# Designing a minibinder against copper resistance protein NlpE

The target is copper resistance protein NlpE from Flavobacteriales, possibly a single domain of it. Its binding site combines β-strands, neighbouring loops and a short helix, and the binder is a helical protein of 64 residues.

Target sequence: MVRWFAVMVALVAASGGCGTTEDNVLGTFELDGEVGCANCVPSGPARMTFDDNPTEEGARAYRFDFEGAAFHSGHYELIYFDSSVQLLLHPEESSFEYSDLVGTTLQTDYQVGQSAIRRPCNGLLRCVWRRVD

Starting binder: SEEEMIEELIDAMEKTIAEKIKENPGKAEPLYLILSTFEKAAQEGADPDKLADLEKLFLKVVAQ

Here is the predicted structure of the unmutated complex.
């Protein structure tokens, strides 16, 4: 009896405790991960920011900040899947280091949770950005 | 086959990123974004011209 109640409570808590993927991506995240495979090394931005405030054209803004004041920024879209979200990035401004990205469309996988964003690596989540706001 | 050639190119791109990480970890990020875009485009059956444009962008960024 008690064991079955504990299972039922855990299932309800798991299903009722998460925000939407869209809500979870909003905010500022800072790099705080160890890398478990070569393809998911901490080569990504030190800080990722995703706003819900539309630009003048109604698009939502993003900014990736790197060491040495390097950056790229623009607007983003989300493409939803069962257990992941893909970010569609449209870089519009950048520091010199990323100028070749401006005007392109880039697509990447992230696993979005309430407190962190994780980059998948061969079925494992390795690059971690933790929410700081 | 075409699928095998695409997989071989993806493997080569992954190795290139791994080498950039050794030199400067911060310079690998744009290459990862381009590789991810290439993989998704290939999975969606994008035409060869789009895949070639992404490969060119990858190589241009590598040369920086």

At the outset, the binder's second helix lies across the site. Its Pro30 rests against target Tyr98 and Leu101, its Leu33 meets target Leu89, Leu106 and Thr108, and its Ser36 and Thr37 hydrogen-bond to the backbone of target Gln107. From the third helix, binder Lys60 forms a salt bridge with target Asp100.

All structures and effects on binding described here come from prediction, not from laboratory measurement. Each candidate makes one or more substitutions in the template, the best design so far, and is compared with it.

## I21V, Y32F and L33F

Together, I21V, Y32F and L33F are predicted to destabilize the complex severely. The candidate has no reliable placement, so its contacts cannot be read. Binder Tyr32, beside target Arg119, loses its hydroxyl, and a rigid ring at binder position 33 may crowd target Leu106. Ile21, in the binder's first helix, has no lasting contact to lose.

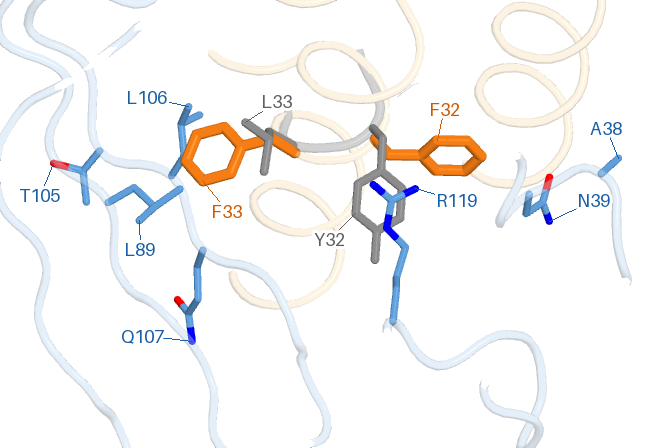
Y32F and L33F overlaid on the template's pose near target Leu89, Leu106 and Arg119, with old side chains gray, new ones orange and target residues blue. The close-ups each come from a single predicted structure, whose polar contacts are dashed; some don't hold up in repeat predictions, and the text doesn't count them.

## E14K, P30D and K40L

The candidate with E14K, P30D and K40L comes out behind in the prediction, its position uncertain. Aspartate brings charge to where binder Pro30 meets target Tyr98 and Leu101, plausibly a poor match. Leucine also removes the charged tip of binder Lys40 near target Gln86 and Gln107, while E14K reverses a charge outside the template's interface.

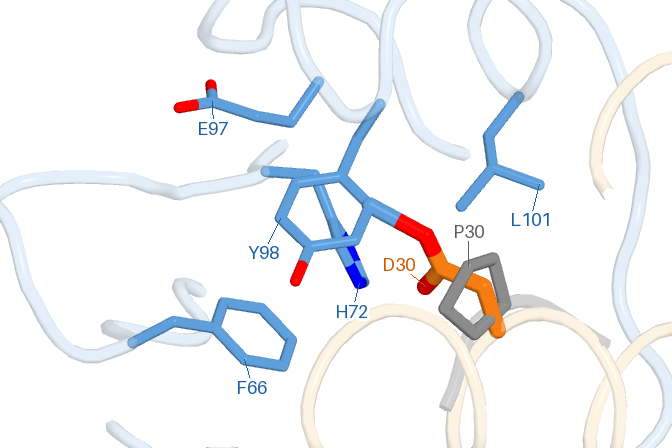
P30D among target Phe66, His72, Tyr98 and Leu101.

## G26E, Y32E and T37A

Combining G26E, Y32E and T37A is expected to reduce affinity sharply. No dependable complex emerges. In the template, the backbone of binder Gly26 hydrogen-bonds to target Tyr98, binder Tyr32 leans on target Arg119, and binder Thr37 joins target Leu106 and Gln107. Losing the ring or the threonine hydroxyl could matter, but the effects cannot be separated.

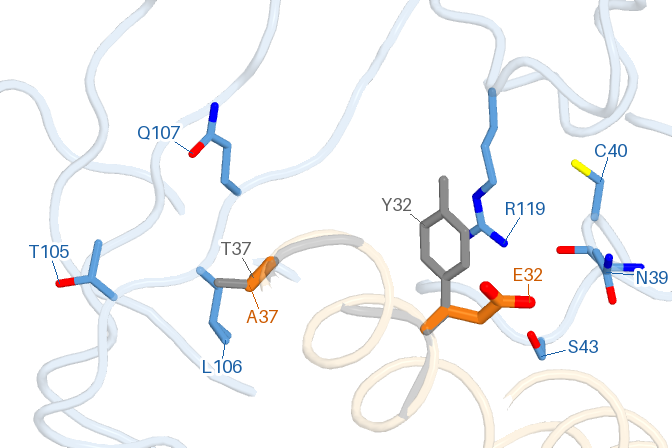
Y32E and T37A set on the template's pose near target Leu106, Gln107 and Arg119.

## E44Q

E44Q is predicted to improve binding. Late in the binder's second helix, both glutamate and glutamine only graze target Gln107, and the one new contact is distant, between binder Ile21 and target Pro42. A neutral amide of the same length may suit this polar edge, though the contacts do not explain the gain. Gln44 is carried into the new template.

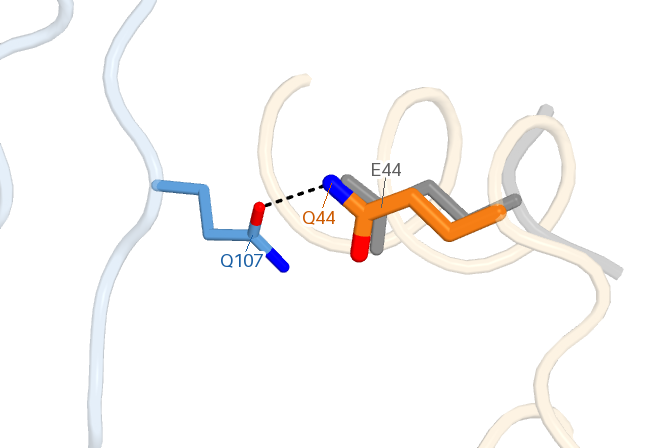
E44Q beside target Gln107.

## S36M, T37S and Q44Y

With S36M, T37S and Q44Y, the candidate falls far behind in the prediction and finds no clear seat on the target. Binder Ser36 hydrogen-bonds to the backbone of target Gln107 and Asp109, a job methionine's side chain cannot do. Serine drops the methyl of binder Thr37 near target Leu106, and tyrosine adds bulk near target Gln107.

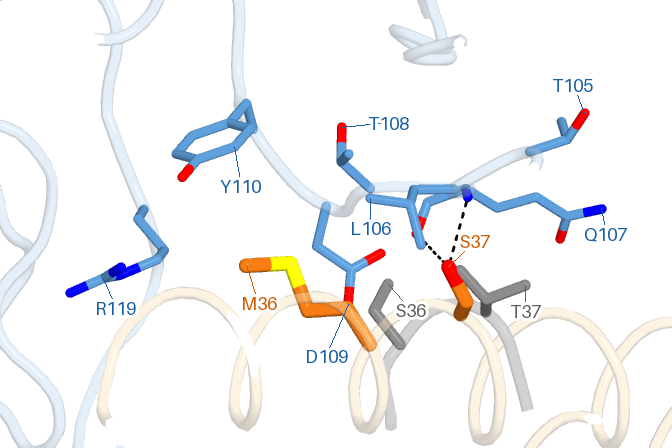
S36M and T37S along target Leu106, Gln107, Thr108 and Asp109.

## P30L

P30L is predicted to impair binding. Binder Leu30 keeps proline's contact with target Leu101 but trades Tyr98 for Phe96, and the whole binder shifts. Its Ile21 moves from target Pro42 to Leu125, its Glu29 switches a hydrogen bond from target His72 to Tyr110, and its Tyr32 reaches target Asp109. Binder Ile34 leaves target Leu101. Leucine matches the patch chemically, so the cost may lie in this rearrangement.

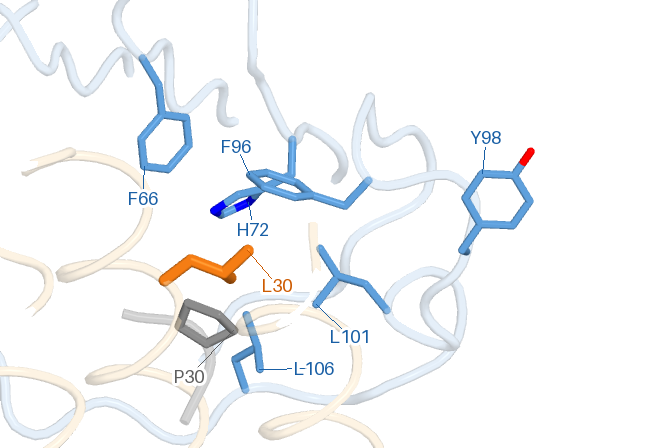
P30L near target Phe96, Tyr98 and Leu101.

## P25L, A28Q and L33F

A large loss of affinity is expected from P25L, A28Q and L33F. Binder Pro25 and Ala28 sit near target Pro42, where longer side chains may not fit, and phenylalanine again replaces binder Leu33 against target Leu106 and Thr108. With the binder's placement unresolved, crowding at either spot is only an inference.

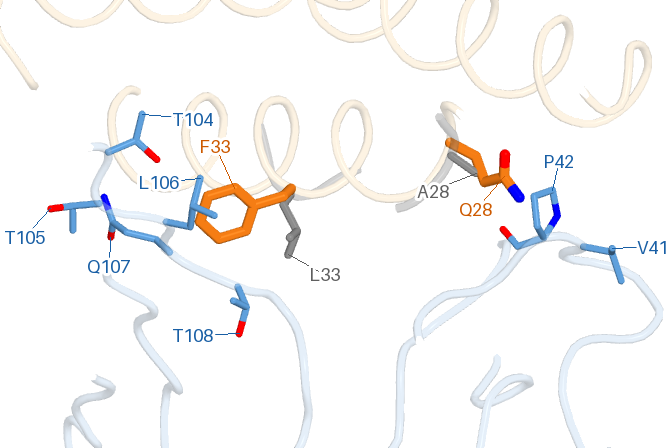
L33F and A28Q superimposed on the template's pose near target Pro42, Leu106 and Thr108.

## S36E, Q44N and L57D

S36E, Q44N and L57D are predicted to weaken the complex greatly, leaving no trustworthy arrangement. Glutamate replaces the binder's hydrogen-bonding Ser36 near target Asp109, and aspartate replaces its Leu57, which lies against target Asp100 and Thr104. Both could set like charges side by side. Asparagine meanwhile shortens the binder's reach toward target Gln107.

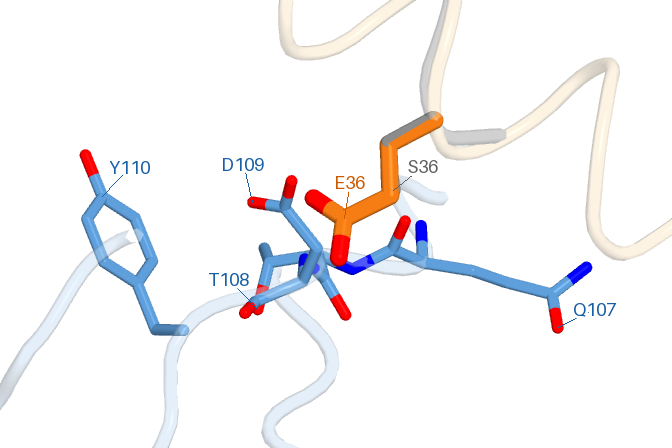
S36E placed on the template's pose beside target Gln107, Thr108 and Asp109.

## E29R, L33A and K40N

The prediction puts E29R, L33A and K40N far behind the template. Arginine reverses the charge of binder Glu29, which hydrogen-bonds to target His72. Alanine probably leaves a gap over target Leu106, and asparagine lacks the length and charge of binder Lys40 beside target Gln107 and Asp109. No credible complex shows which matters most.

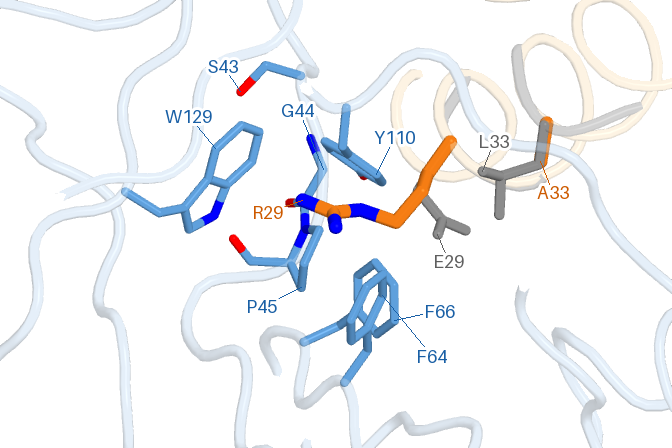
E29R and L33A laid onto the template's pose near target Phe64, Phe66 and Tyr110.

## I21A

I21A is expected to reduce affinity. Binder Ile21 touches target Pro42, whereas the shorter alanine holds no lasting contact. Binder Glu14 gains target Leu124 and binder Glu29 gains target Pro45, but binder Glu39 comes close to target Asp109. The lost nonpolar contact and those adjacent negative charges may outweigh the gains.

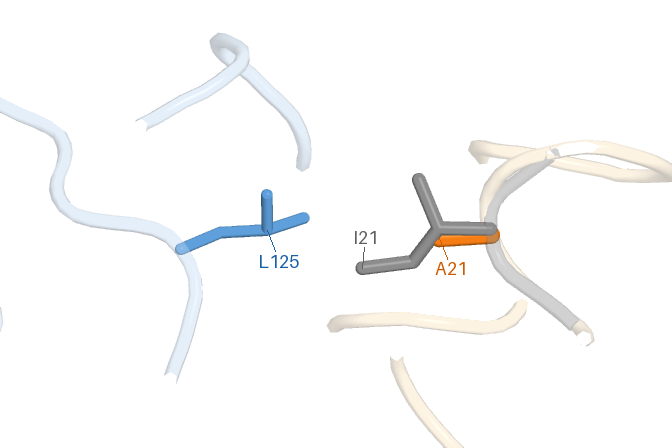
I21A near target Leu125, with the old binder laid onto the new pose.

## I10K

I10K leaves predicted binding essentially unchanged. Neither isoleucine nor lysine at this position in the binder's first helix engages the target steadily, which probably explains why the added charge is tolerated. The template keeps Ile10.

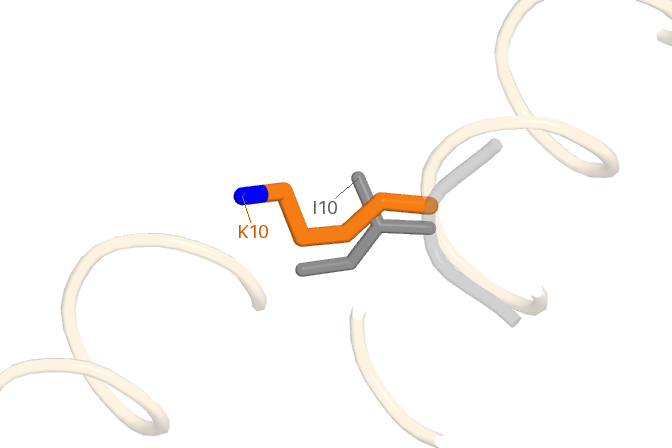
I10K, with no target residue close enough to be drawn.

## L33Y

On its own, L33Y is predicted to destabilize the complex drastically. Binder Leu33 nestles against target Leu106 and Thr108, but with tyrosine the binder has no well-defined position. A larger, polar-tipped ring presumably cannot fit this central, largely nonpolar spot. That makes L33F a stronger suspect in the earlier combinations, without isolating it.

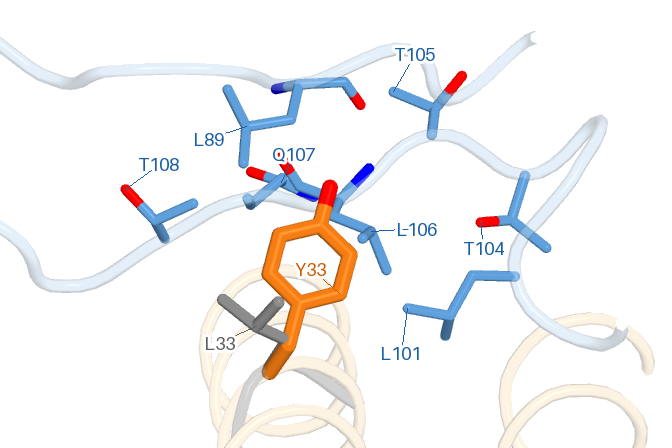
L33Y overlaid on the template's pose among target Leu89, Leu101, Leu106 and Thr108.

## I21V, P25G and K40Q

The combination of I21V, P25G and K40Q is predicted to impair binding substantially. Binder Val21 leaves target Pro42 and merely brushes Asn39, Val41 and Ser43, while binder Gly25 loses proline's faint touch on target Pro42. Binder Gln40 retains target Gln107 but not Asp109. Thinner packing and the lost positive charge may both contribute, despite a new contact between binder Glu29 and target Ser43.

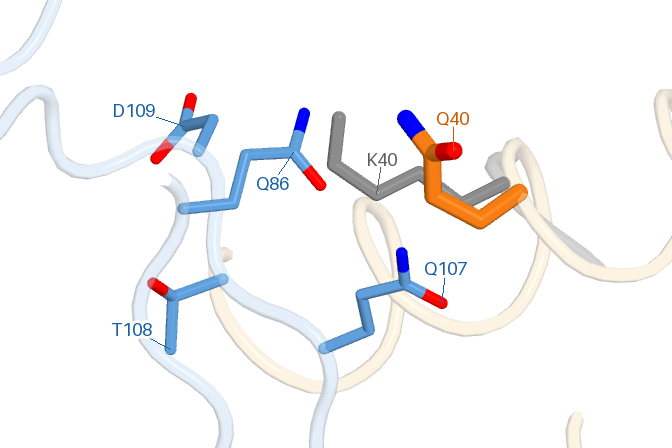
K40Q near target Gln86, Gln107 and Asp109.

## Q44Y

Q44Y alone is expected to reduce affinity steeply, and the binder can no longer be placed with confidence. Binder Gln44 only skims target Gln107, so lost contact hardly explains the drop; the ring's bulk may be the problem. This substitution could by itself account for the result of its earlier combination with S36M and T37S.

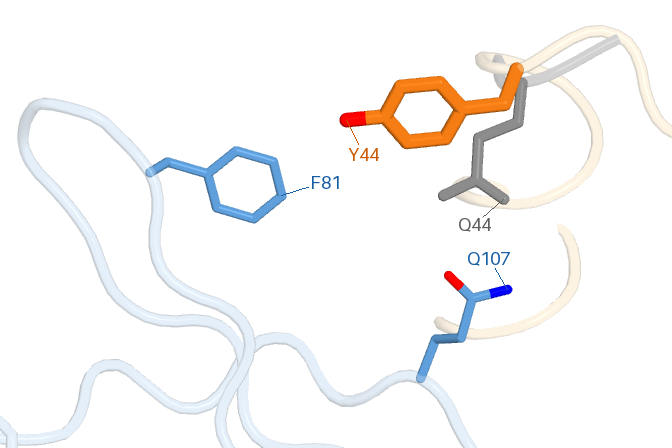
Q44Y set on the template's pose near target Phe81 and Gln107.

## L9I, I21A and P30L

Together, L9I, I21A and P30L are predicted to stabilize the complex greatly. The binder shifts, and its Leu30 now keeps target Tyr98 and Leu101 while adding His72 and Phe96. Binder Ala21 only lightly touches target Val41 and Leu125, but its neighbours engage: binder Glu14 meets target Leu124, Ile17 meets target Leu125, and Lys22 meets target Val41. Binder Glu29 gives up its hydrogen bond to target His72, and binder Ile34 leaves target Leu101.

I21A and P30L each come out behind alone. Perhaps the smaller residue lets the first helix settle while leucine fills the aromatic patch. Binder Ile9 makes no steady target contact, but L9I is not tested separately and may contribute through helix packing. All three substitutions enter the template.

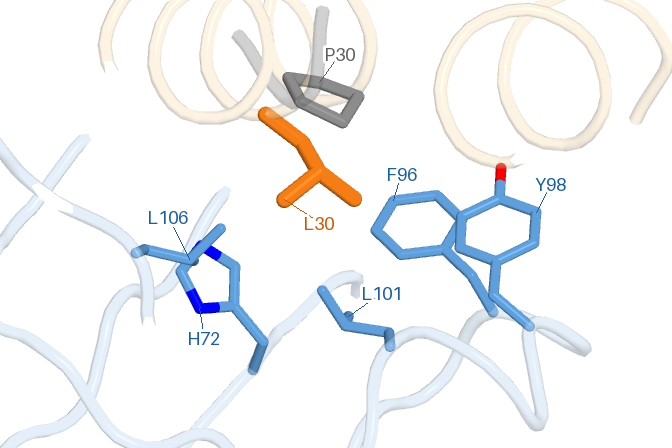
P30L among target His72, Phe96, Tyr98 and Leu101.

## V61K

V61K comes out far behind in the prediction. In the third helix, binder Val61 lies against target Tyr98 and hydrogen-bonds to it through the backbone. Lysine keeps neither interaction, and the binder adopts a different pose. A compact nonpolar side chain appears to suit this spot better than a long, charged one.

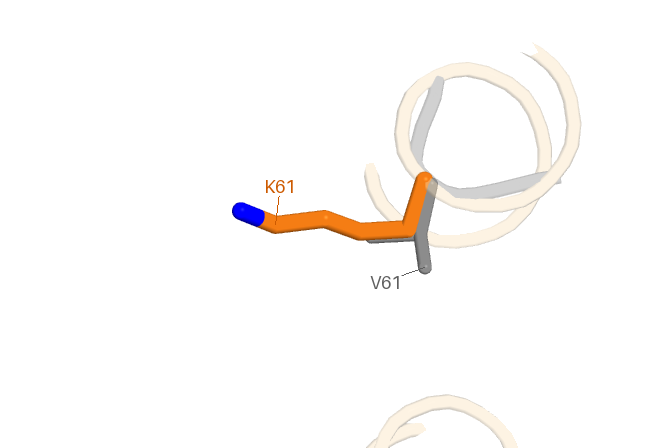
V61K, with the old binder laid onto the new pose and no target residue near enough to draw.

## E29Y, L33F and L54F

Introducing E29Y, L33F and L54F is predicted to impair binding severely, with no convincing complex formed. Tyrosine cannot keep the salt bridge that binder Glu29 now makes with target Arg119. Phenylalanine may overfill the space binder Leu33 occupies among target Leu89, Leu106, Thr108 and Tyr110, while L54F enlarges a residue only just reaching target Thr104.

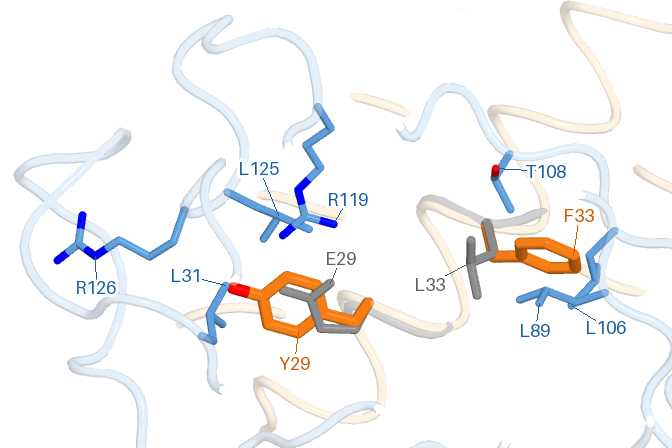
E29Y and L33F superimposed on the template's pose near target Leu89, Leu106 and Arg119.

## I34T

A large drop in affinity is expected with I34T. Both side chains only graze target Leu106, but neighbouring contacts change. Binder Leu33 loses target Leu89, binder Ser36 loses its hydrogen bond to the backbone of target Asp109, and binder Lys22 leaves target Val41. Binder Glu29 gains a hydrogen bond to target Tyr110. The larger, nonpolar isoleucine may help hold the second helix in position.

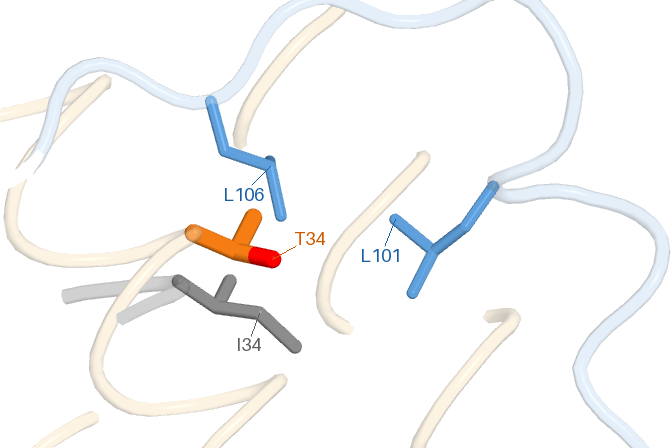
I34T near target Leu101 and Leu106.

## What the predictions favor

The best design carries L9I, I21A, P30L and E44Q. It comes out far ahead of the starting binder in the prediction, with a confidently modelled interface.

Final binder: SEEEMIEEIIDAMEKTIAEKAKENPGKAELLYLILSTFEKAAQQGADPDKLADLEKLFLKVVAQ

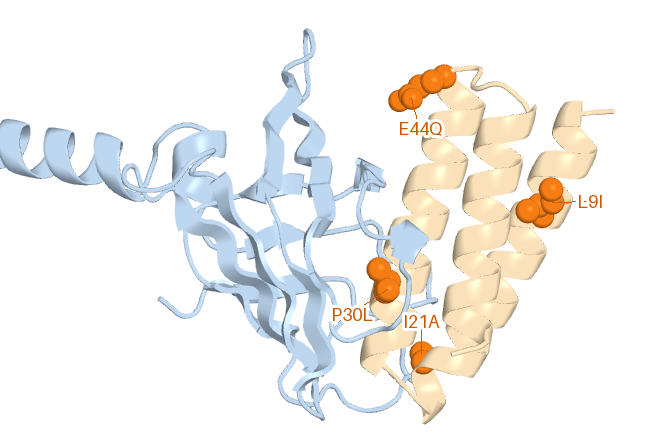
The final complex, with the target pale blue, the binder pale orange and side chains that differ from the start shown as orange spheres.

The predictions favor an aliphatic centre on the binder's second helix: Leu33 against target Leu89, Leu106, Thr108 and Tyr110, with Ile34 alongside. Leu30 covers target His72, Phe96, Tyr98 and Leu101, but is favored only in the company of Ile9 and Ala21, when the first helix rests on target Val41, Leu124 and Leu125.

Around this centre, the modelled interface uses small hydroxyl side chains, binder Ser36 and Thr37, to bond with the target backbone around Gln107. Binder Tyr32 and Lys40 flank target Asp109, and binder Gln44 now hydrogen-bonds to target Gln107. Salt bridges join binder Glu29 to target Arg119 and binder Lys60 to target Asp100, while nonpolar binder Leu57 and Val61 meet target Leu101 and Tyr98. Apart from Gln44 and Val61, these preferences rest on contacts and combined substitutions alone.

The predictions argue most directly against tyrosine at binder positions 33 and 44, threonine at 34 and lysine at 61. More tentatively, they disfavor phenylalanine or alanine at 33 and acidic residues at 30, 36 and 57. Even a residue that scarcely touches the target can be costly to change.